The target is a thioesterase from Acinetobacter.

Target sequence: MEGCIVIKTLSSLQLSKVTRPISWGEMDLFGHLNNVHYFRYLEDARIAFLDQLNFFDNKLYCVILKNECEYKCSVEYPDQLTTIYYVTRVGNTSFCMLYEVFSEQQDTVVAIGKSVIVIVDPETMQKREIPAQFRDHLLKYMKEFQYEQYA

Starting minibinder sequence: MTEAELAADRALAGILAGEVDELNAALARVEAERIRVHDAIFAGAPGQAELNRREPELIEEDLELFRLYLDVRRELRQTLERVEAGERERRQ

Structure prediction before any mutation:
Amino acid sequence: MEGCIVIKTLSSLQLSKVTRPISWGEMDLFGHLNNVHYFRYLEDARIAFLDQLNFFDNKLYCVILKNECEYKCSVEYPDQLTTIYYVTRVGNTSFCMLYEVFSEQQDTVVAIGKSVIVIVDPETMQKREIPAQFRDHLLKYMKEFQYEQYA
Amino acid sequence: MTEAELAADRALAGILAGEVDELNAALARVEAERIRVHDAIFAGAPGQAELNRREPELIEEDLELFRLYLDVRRELRQTLERVEAGERERRQ
Repeated sequence: MEGCIVIKTLSSLQLSKVTRPISWGEMDLFGHLNNVHYFRYLEDARIAFLDQLNFFDNKLYCVILKNECEYKCSVEYPDQLTTIYYVTRVGNTSFCMLYEVFSEQQDTVVAIGKSVIVIVDPETMQKREIPAQFRDHLLKYMKEFQYEQYA
Repeated sequence: MTEAELAADRALAGILAGEVDELNAALARVEAERIRVHDAIFAGAPGQAELNRREPELIEEDLELFRLYLDVRRELRQTLERVEAGERERRQ
């Protein structure tokens, strides 16, 4: 055999994608990544996204109005999950994110996530307008997305 | 699997492995440039209009390369599986 060909993993990347190994303890009784833990991978991507846009440093505050996860393929330990995120809508006080979760061991999408995020005043918990500078940053991630093959 | 089919799959695997290496390097270069542009934007560097125009282009390039990278990796995995099975079959 001419040299051992090894499928190489993705280099560590910070700004466009978030890659996280799954933990052995996240498996359910059937040996698959427990469905509730997928939301932690979506959250990790969302927090990384907000952090790179200085959301927290600018003292902005938000609440999650809705989270959804559609499961495409089961995931088994060991694996690494890479989450890509997009902005699909920017409203006056809210924006929507779409996430694609990829398994490195399967080289395919294993879950699709969606979130509705609302900017709020942390003292009153009332909705407030997305600041103009933050809105401009969100728009750089706007994608028109039709993902019907997974419906 | 015939000997000719096995040889073709070995050659294909070599080509695909090289493409994975090139895509990984391209992804690293795009990410490095994205970091430079991002940091310049948030530091208030001169040329904000050009930086803000460039950043979405880099985001899109990164995503396109990543999807291609995954597609090529999947083909390589499938090809290697065929090679392994063919080699096992011929070793009896």

Every structure and change in binding described here is computed rather than measured.

## Mutant 1: positions 42 and 62

The binder takes two substitutions, phenylalanine 42 to arginine and aspartate 62 to isoleucine. Phe42 rests against target Leu53, Asn54 and His137, while Asp62 hydrogen-bonds to target Ser16 and forms a salt bridge with Lys17. Edited this way, the binder is predicted to bind far less strongly. No reliable binding mode emerges. Losing either the aromatic packing or the charge pair could be responsible.

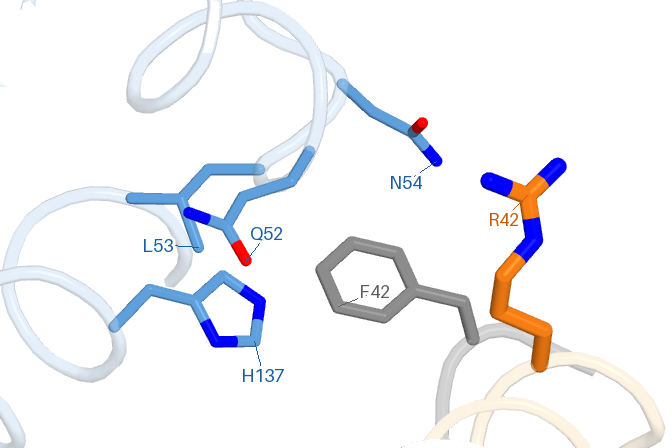
Phenylalanine 42 (gray) to arginine (orange), overlaid on the earlier pose, with target Gln52, Leu53, Asn54 and His137 in blue. Only one of the repeated predictions is pictured each time, with dashes for its possible hydrogen bonds; the description keeps to bonds found in a majority of the models.

## Mutant 2: position 21

Aspartate 21 to histidine replaces a first-helix residue that forms a salt bridge with target Lys8. Versus the running best, still the starting design, this mutant is predicted to be the weaker binder. Its placement on the target is uncertain, perhaps because a mostly neutral histidine cannot supply the lysine's countercharge.

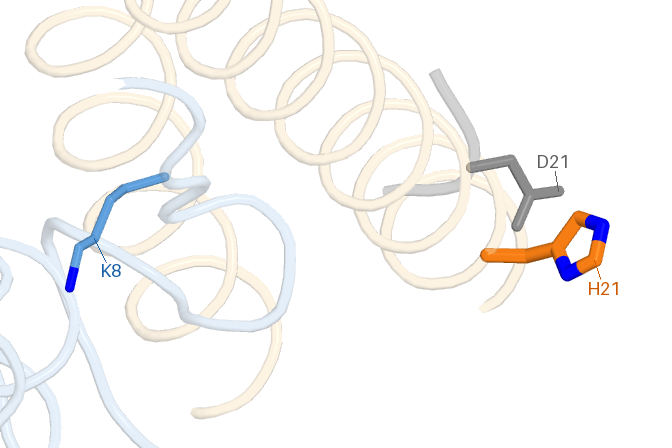
Aspartate 21 to histidine, with target Lys8.

## Mutant 3: position 14

Glycine 14 to proline alters a first-helix position that only grazes target Ile5. What this produces in the prediction is essentially unaltered binding, and it is not kept. Proline makes fuller contact with Ile5, but it also tends to strain helices, so the two effects may cancel.

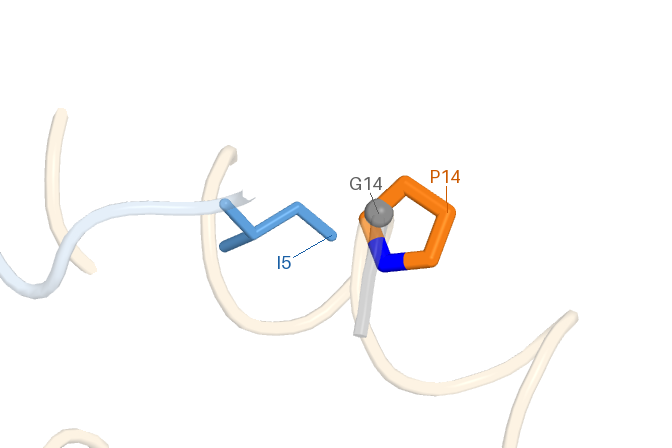
Glycine 14 to proline, with target Ile5.

## Mutant 4: position 38

Histidine 38 to asparagine removes a ring that lies against target Leu15 and Gln52 and hydrogen-bonds to the Gln52 backbone. With this substitution, the binder is expected to bind much less strongly. The complex has no dependable arrangement. Asparagine can also donate a hydrogen bond, but is probably too small to fill the site as the ring does.

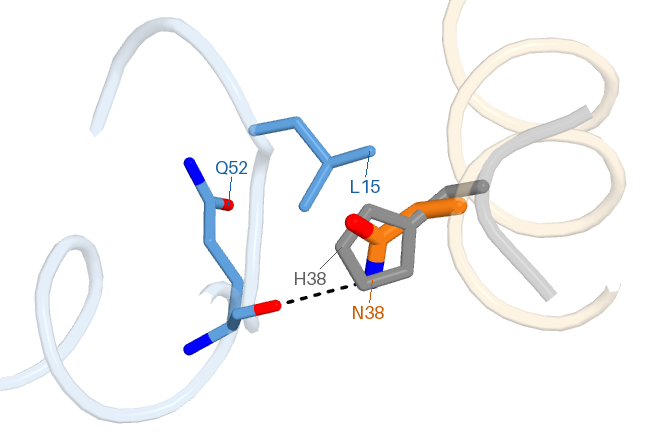
Histidine 38 to asparagine, with target Leu15 and Gln52.

## Mutant 5: positions 41 and 67

Isoleucine 41 to valine comes together with arginine 67 to histidine. Ile41 only brushes target His137 and Lys140. Arg67, on the second helix, hydrogen-bonds to target Tyr86 and forms a salt bridge with Glu100. Against the running best, this mutant is the stronger predicted binder, and both substitutions are carried forward.

His67 hydrogen-bonds to both Tyr86 and Glu100, Val41 stays peripheral, and binder Glu55 now leans on target Lys140. A compact histidine may serve those polar partners with less flexibility to give up, though neither substitution is tested alone.

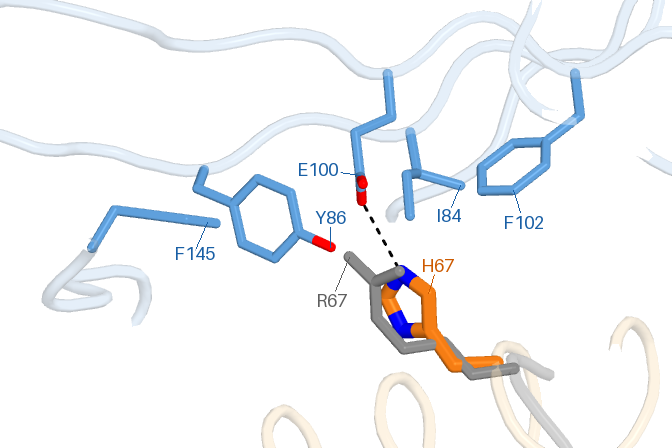
Arginine 67 to histidine, with target Ile84, Tyr86, Glu100 and Phe102.

## Mutant 6: positions 34 and 80

This mutant combines arginine 34 to histidine with leucine 80 to methionine. Arg34 lies along target Leu15 and hydrogen-bonds to Ser16, and Leu80 touches target Ile5 and Ile7. The pair yields about the same computed binding and is not adopted. His34 keeps the Leu15 contact without the hydrogen bond, and Met80 reaches both isoleucines. Preserved packing may be enough, unless opposing effects cancel.

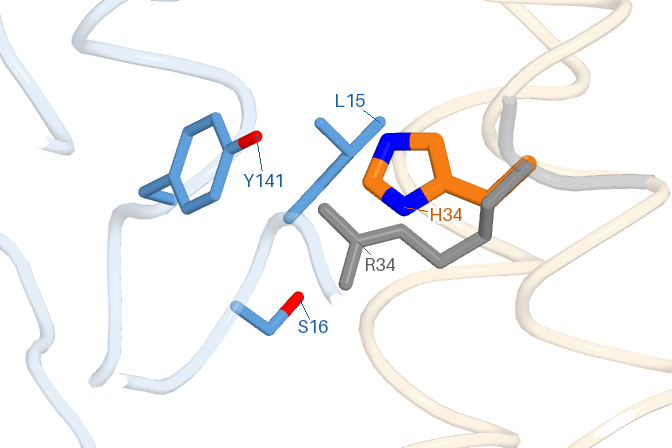
Arginine 34 to histidine, with target Leu15, Ser16 and Tyr141.

## Mutant 7: position 84

Glutamate 84 to valine falls late in the second helix, at a residue with no lasting contact with the target. So changed, the binder is predicted to bind less strongly. Val84 has no consistent partner either. Elsewhere, binder Leu63 gains contact with target Ser16, while binder Asp21 loses its salt bridge to Lys8 and binder Glu31 its hydrogen bonds to the target backbone. Valine's poor helix propensity may matter, but the contacts give no clear explanation.

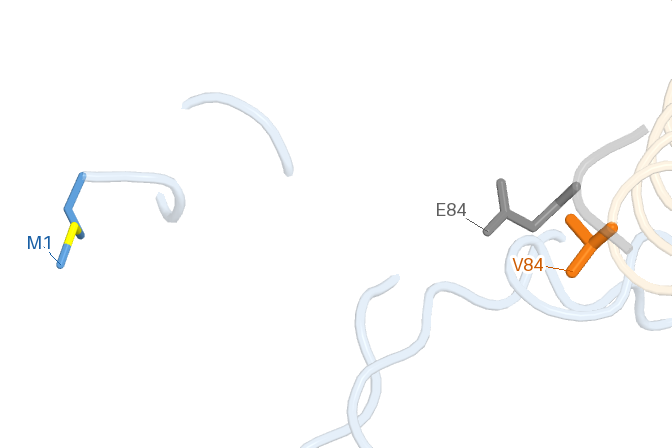
Glutamate 84 to valine, with target Met1.

## Mutant 8: position 31

Glutamate 31 to histidine replaces a first-helix acid that hydrogen-bonds to the backbone of target Gln14 and Leu15. Beside the running best, this mutant is expected to be by far the weaker binder. It cannot be placed on the target with confidence. A flexible, negative side chain probably suits this stretch, near target Lys17, better than a neutral ring.

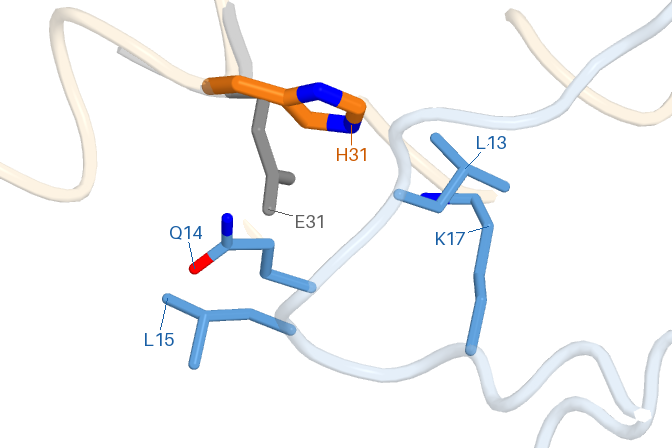
Glutamate 31 to histidine, overlaid on the earlier pose, with target Leu13, Gln14, Leu15 and Lys17.

## Mutant 9: position 56

Proline 56 to aspartate changes a residue early in the second helix that sits against target Lys140. The result is much weaker predicted binding. No well-defined complex appears, even though an acid could in principle pair with the lysine. The site may need proline's nonpolar ring, or the backbone shape it imposes.

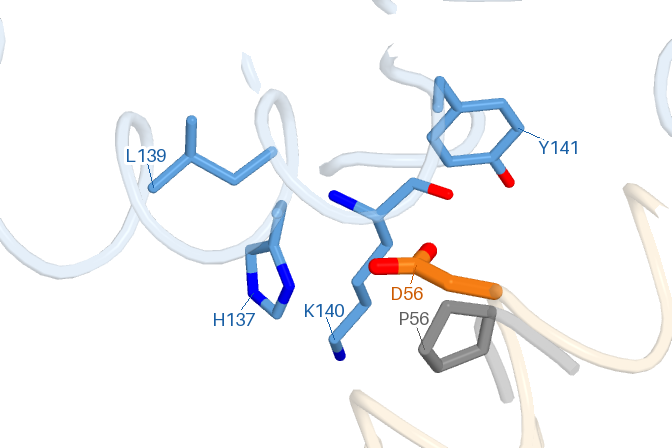
Proline 56 to aspartate, overlaid on the earlier pose, with target His137, Leu139, Lys140 and Tyr141.

## Mutant 10: position 38

Histidine 38 to tryptophan enlarges the ring that contacts target Leu15 and Gln52. Given this substitution, the binder is modelled as binding far less strongly. Trp38 retains both contacts and the hydrogen bond to the Gln52 backbone, but binder Glu31 loses its bond to target Gln14, and binder Phe66 leaves target Leu10. The extra bulk may displace neighbouring parts of the binder. Taken with the asparagine mutant, this suggests a site sized for histidine.

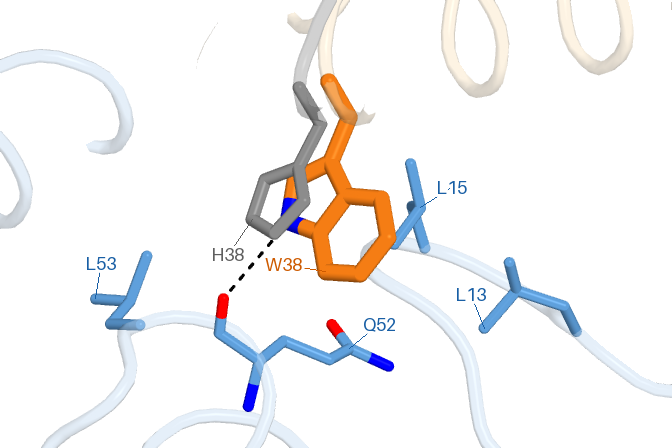
Histidine 38 to tryptophan, with target Leu13, Leu15, Gln52 and Leu53.

## Mutant 11: position 35

Isoleucine 35 to glutamine puts a polar side chain where a branched, nonpolar one meets target Leu15. Versus the running best, this mutant is predicted to be the stronger binder, and it takes over that role.

Gln35 still touches Leu15. Binder Glu31 loses its hydrogen bonds to the backbone of target Gln14 and Leu15, and binder Tyr69 loses one to that of Lys8, so the contacts do not explain the gain. Glutamine may suit a partly exposed position, packing through its methylenes while its amide faces water.

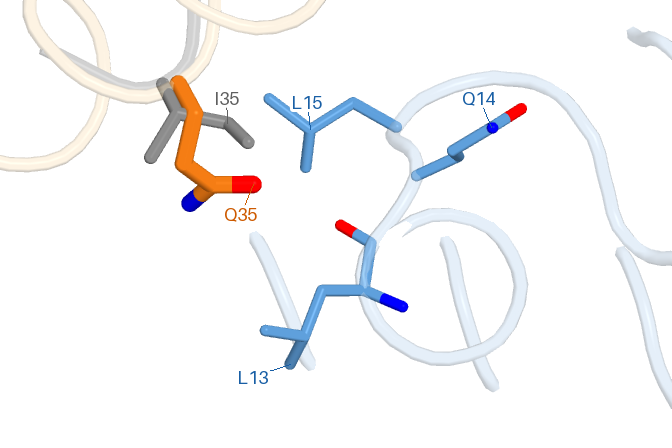
Isoleucine 35 to glutamine, with target Leu13, Gln14 and Leu15.

## Mutant 12: positions 52 and 62

Asparagine 52 to arginine is paired with aspartate 62 to glutamate. Asn52 touches and hydrogen-bonds to target Lys140, and Asp62 pairs with target Lys17. What the two produce is far weaker computed binding, with no trustworthy pose. Arginine may repel Lys140, or glutamate may be too long for its site despite keeping the charge. Their shares cannot be separated.

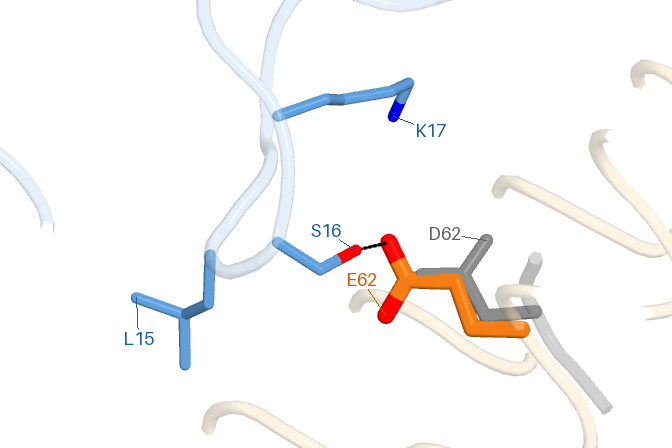
Aspartate 62 to glutamate, with target Leu15, Ser16 and Lys17.

## Mutant 13: position 42

Phenylalanine 42 to tyrosine adds a hydroxyl to the ring lying on target Leu53, Asn54 and His137. With that addition, the binder is expected to bind less strongly. Tyr42 keeps those contacts and adds a hydrogen bond to His137, while binder Glu31 picks up target Leu13. Nothing in these contacts accounts for the decline, though stripping water from the hydroxyl may cost more than its new bond returns.

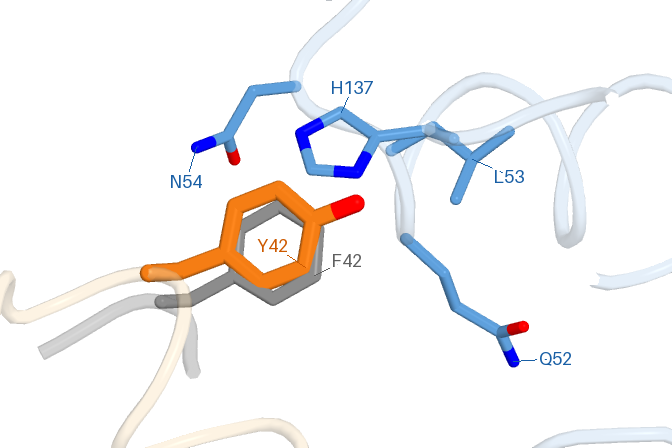
Phenylalanine 42 to tyrosine, with target Gln52, Leu53, Asn54 and His137.

## Mutant 14: position 70

Leucine 70 to valine shortens a second-helix side chain that rests on target Phe102. Compared with the running best, this mutant is modelled as the stronger binder, and the substitution is kept. Val70 holds the Phe102 contact and also meets target Asp107. The smaller side chain may let the helix settle closer to the loop carrying that aspartate.

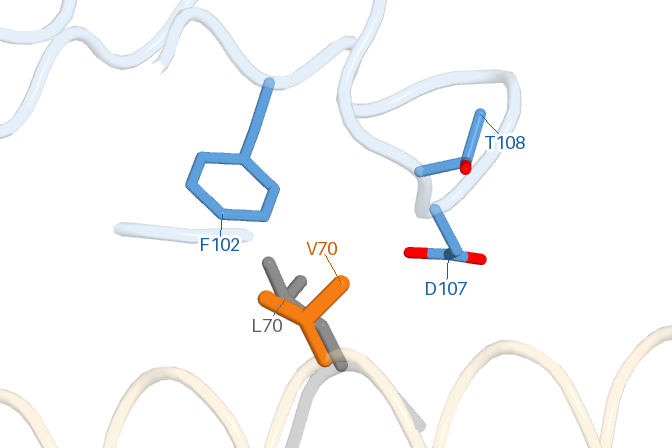
Leucine 70 to valine, with target Phe102, Asp107 and Thr108.

## Mutant 15: position 66

Phenylalanine 66 to methionine replaces a ring seated among Lys17, Thr82, Ile84 and Phe102 on the target's strands. This produces much weaker predicted binding. The binder adopts a different pose, with Met66 against target Leu98, Ile112 and Lys114. The flat, rigid ring probably fixes the original arrangement in a way that a flexible chain cannot.

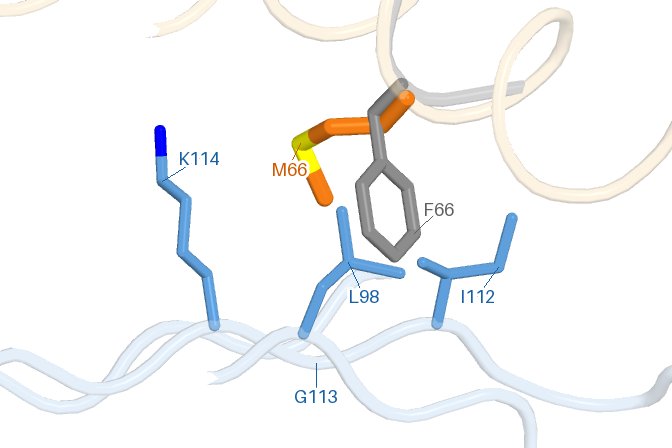
Phenylalanine 66 to methionine, with the old binder overlaid on the new pose beside target Leu98, Ile112, Gly113 and Lys114.

## Mutant 16: position 55

Glutamate 55 to glutamine neutralises a residue that lies against target Lys140 and forms a salt bridge with it. After this substitution, the binder is predicted to bind less strongly. Gln55 keeps the contact but offers only a neutral hydrogen bond, and binder Gln35 comes away from target Leu15. The missing charge is the likely cause.

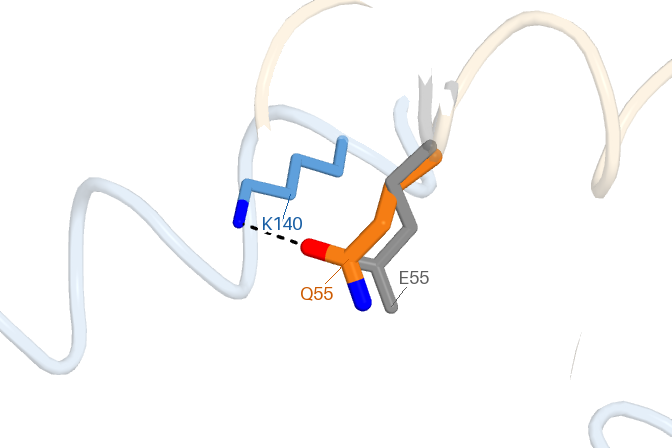
Glutamate 55 to glutamine, with target Lys140.

## The overall best design

Mutant 14 is the overall best and is predicted to bind far better than the start. It carries isoleucine 35 to glutamine, isoleucine 41 to valine, arginine 67 to histidine and leucine 70 to valine.

Final sequence: MTEAELAADRALAGILAGEVDELNAALARVEAERQRVHDAVFAGAPGQAELNRREPELIEEDLELFHLYVDVRRELRQTLERVEAGERERRQ

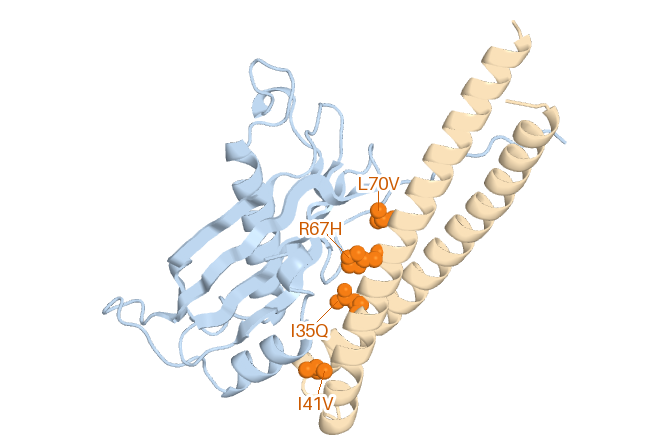
The whole final complex, with the target pale blue, the binder pale orange and side chains that differ from the start as orange spheres.

## What this target wants from a binder

The predictions favor closely fitted rings on the binder: His38 against target Leu15 and Gln52, Phe42 against Leu53, Asn54 and His137, and Phe66 on the strands around Ile84 and Phe102. Each loses ground when replaced alone, even by a chemically related residue.

They also favor acids facing the target's lysines. In the final model, binder Glu31 and Asp62 pair with target Lys17, and binder Glu55 pairs with target Lys140, which is also cradled by the binder's Asn52, Pro56 and Ile59. The evidence for Asn52 and Asp62 comes only from double substitutions. Binder Arg73, Arg74 and Arg77 engage the target loop around Asp107, and binder Leu63 covers target Ser16, Ile84 and Tyr86, but these positions are untested.

Beside the rings, the predictions prefer glutamine at binder position 35, a small nonpolar valine at 70, and a hydrogen-bonding histidine at 67 in company with valine at 41. They argue against resizing the rings, removing the acids at 21, 31 or 55, or placing aspartate at 56 or valine at 84. An added hydrogen bond is a poor guide on its own, since predicted binding falls with Tyr42, which gains one, and rises with Gln35 despite bonds lost elsewhere.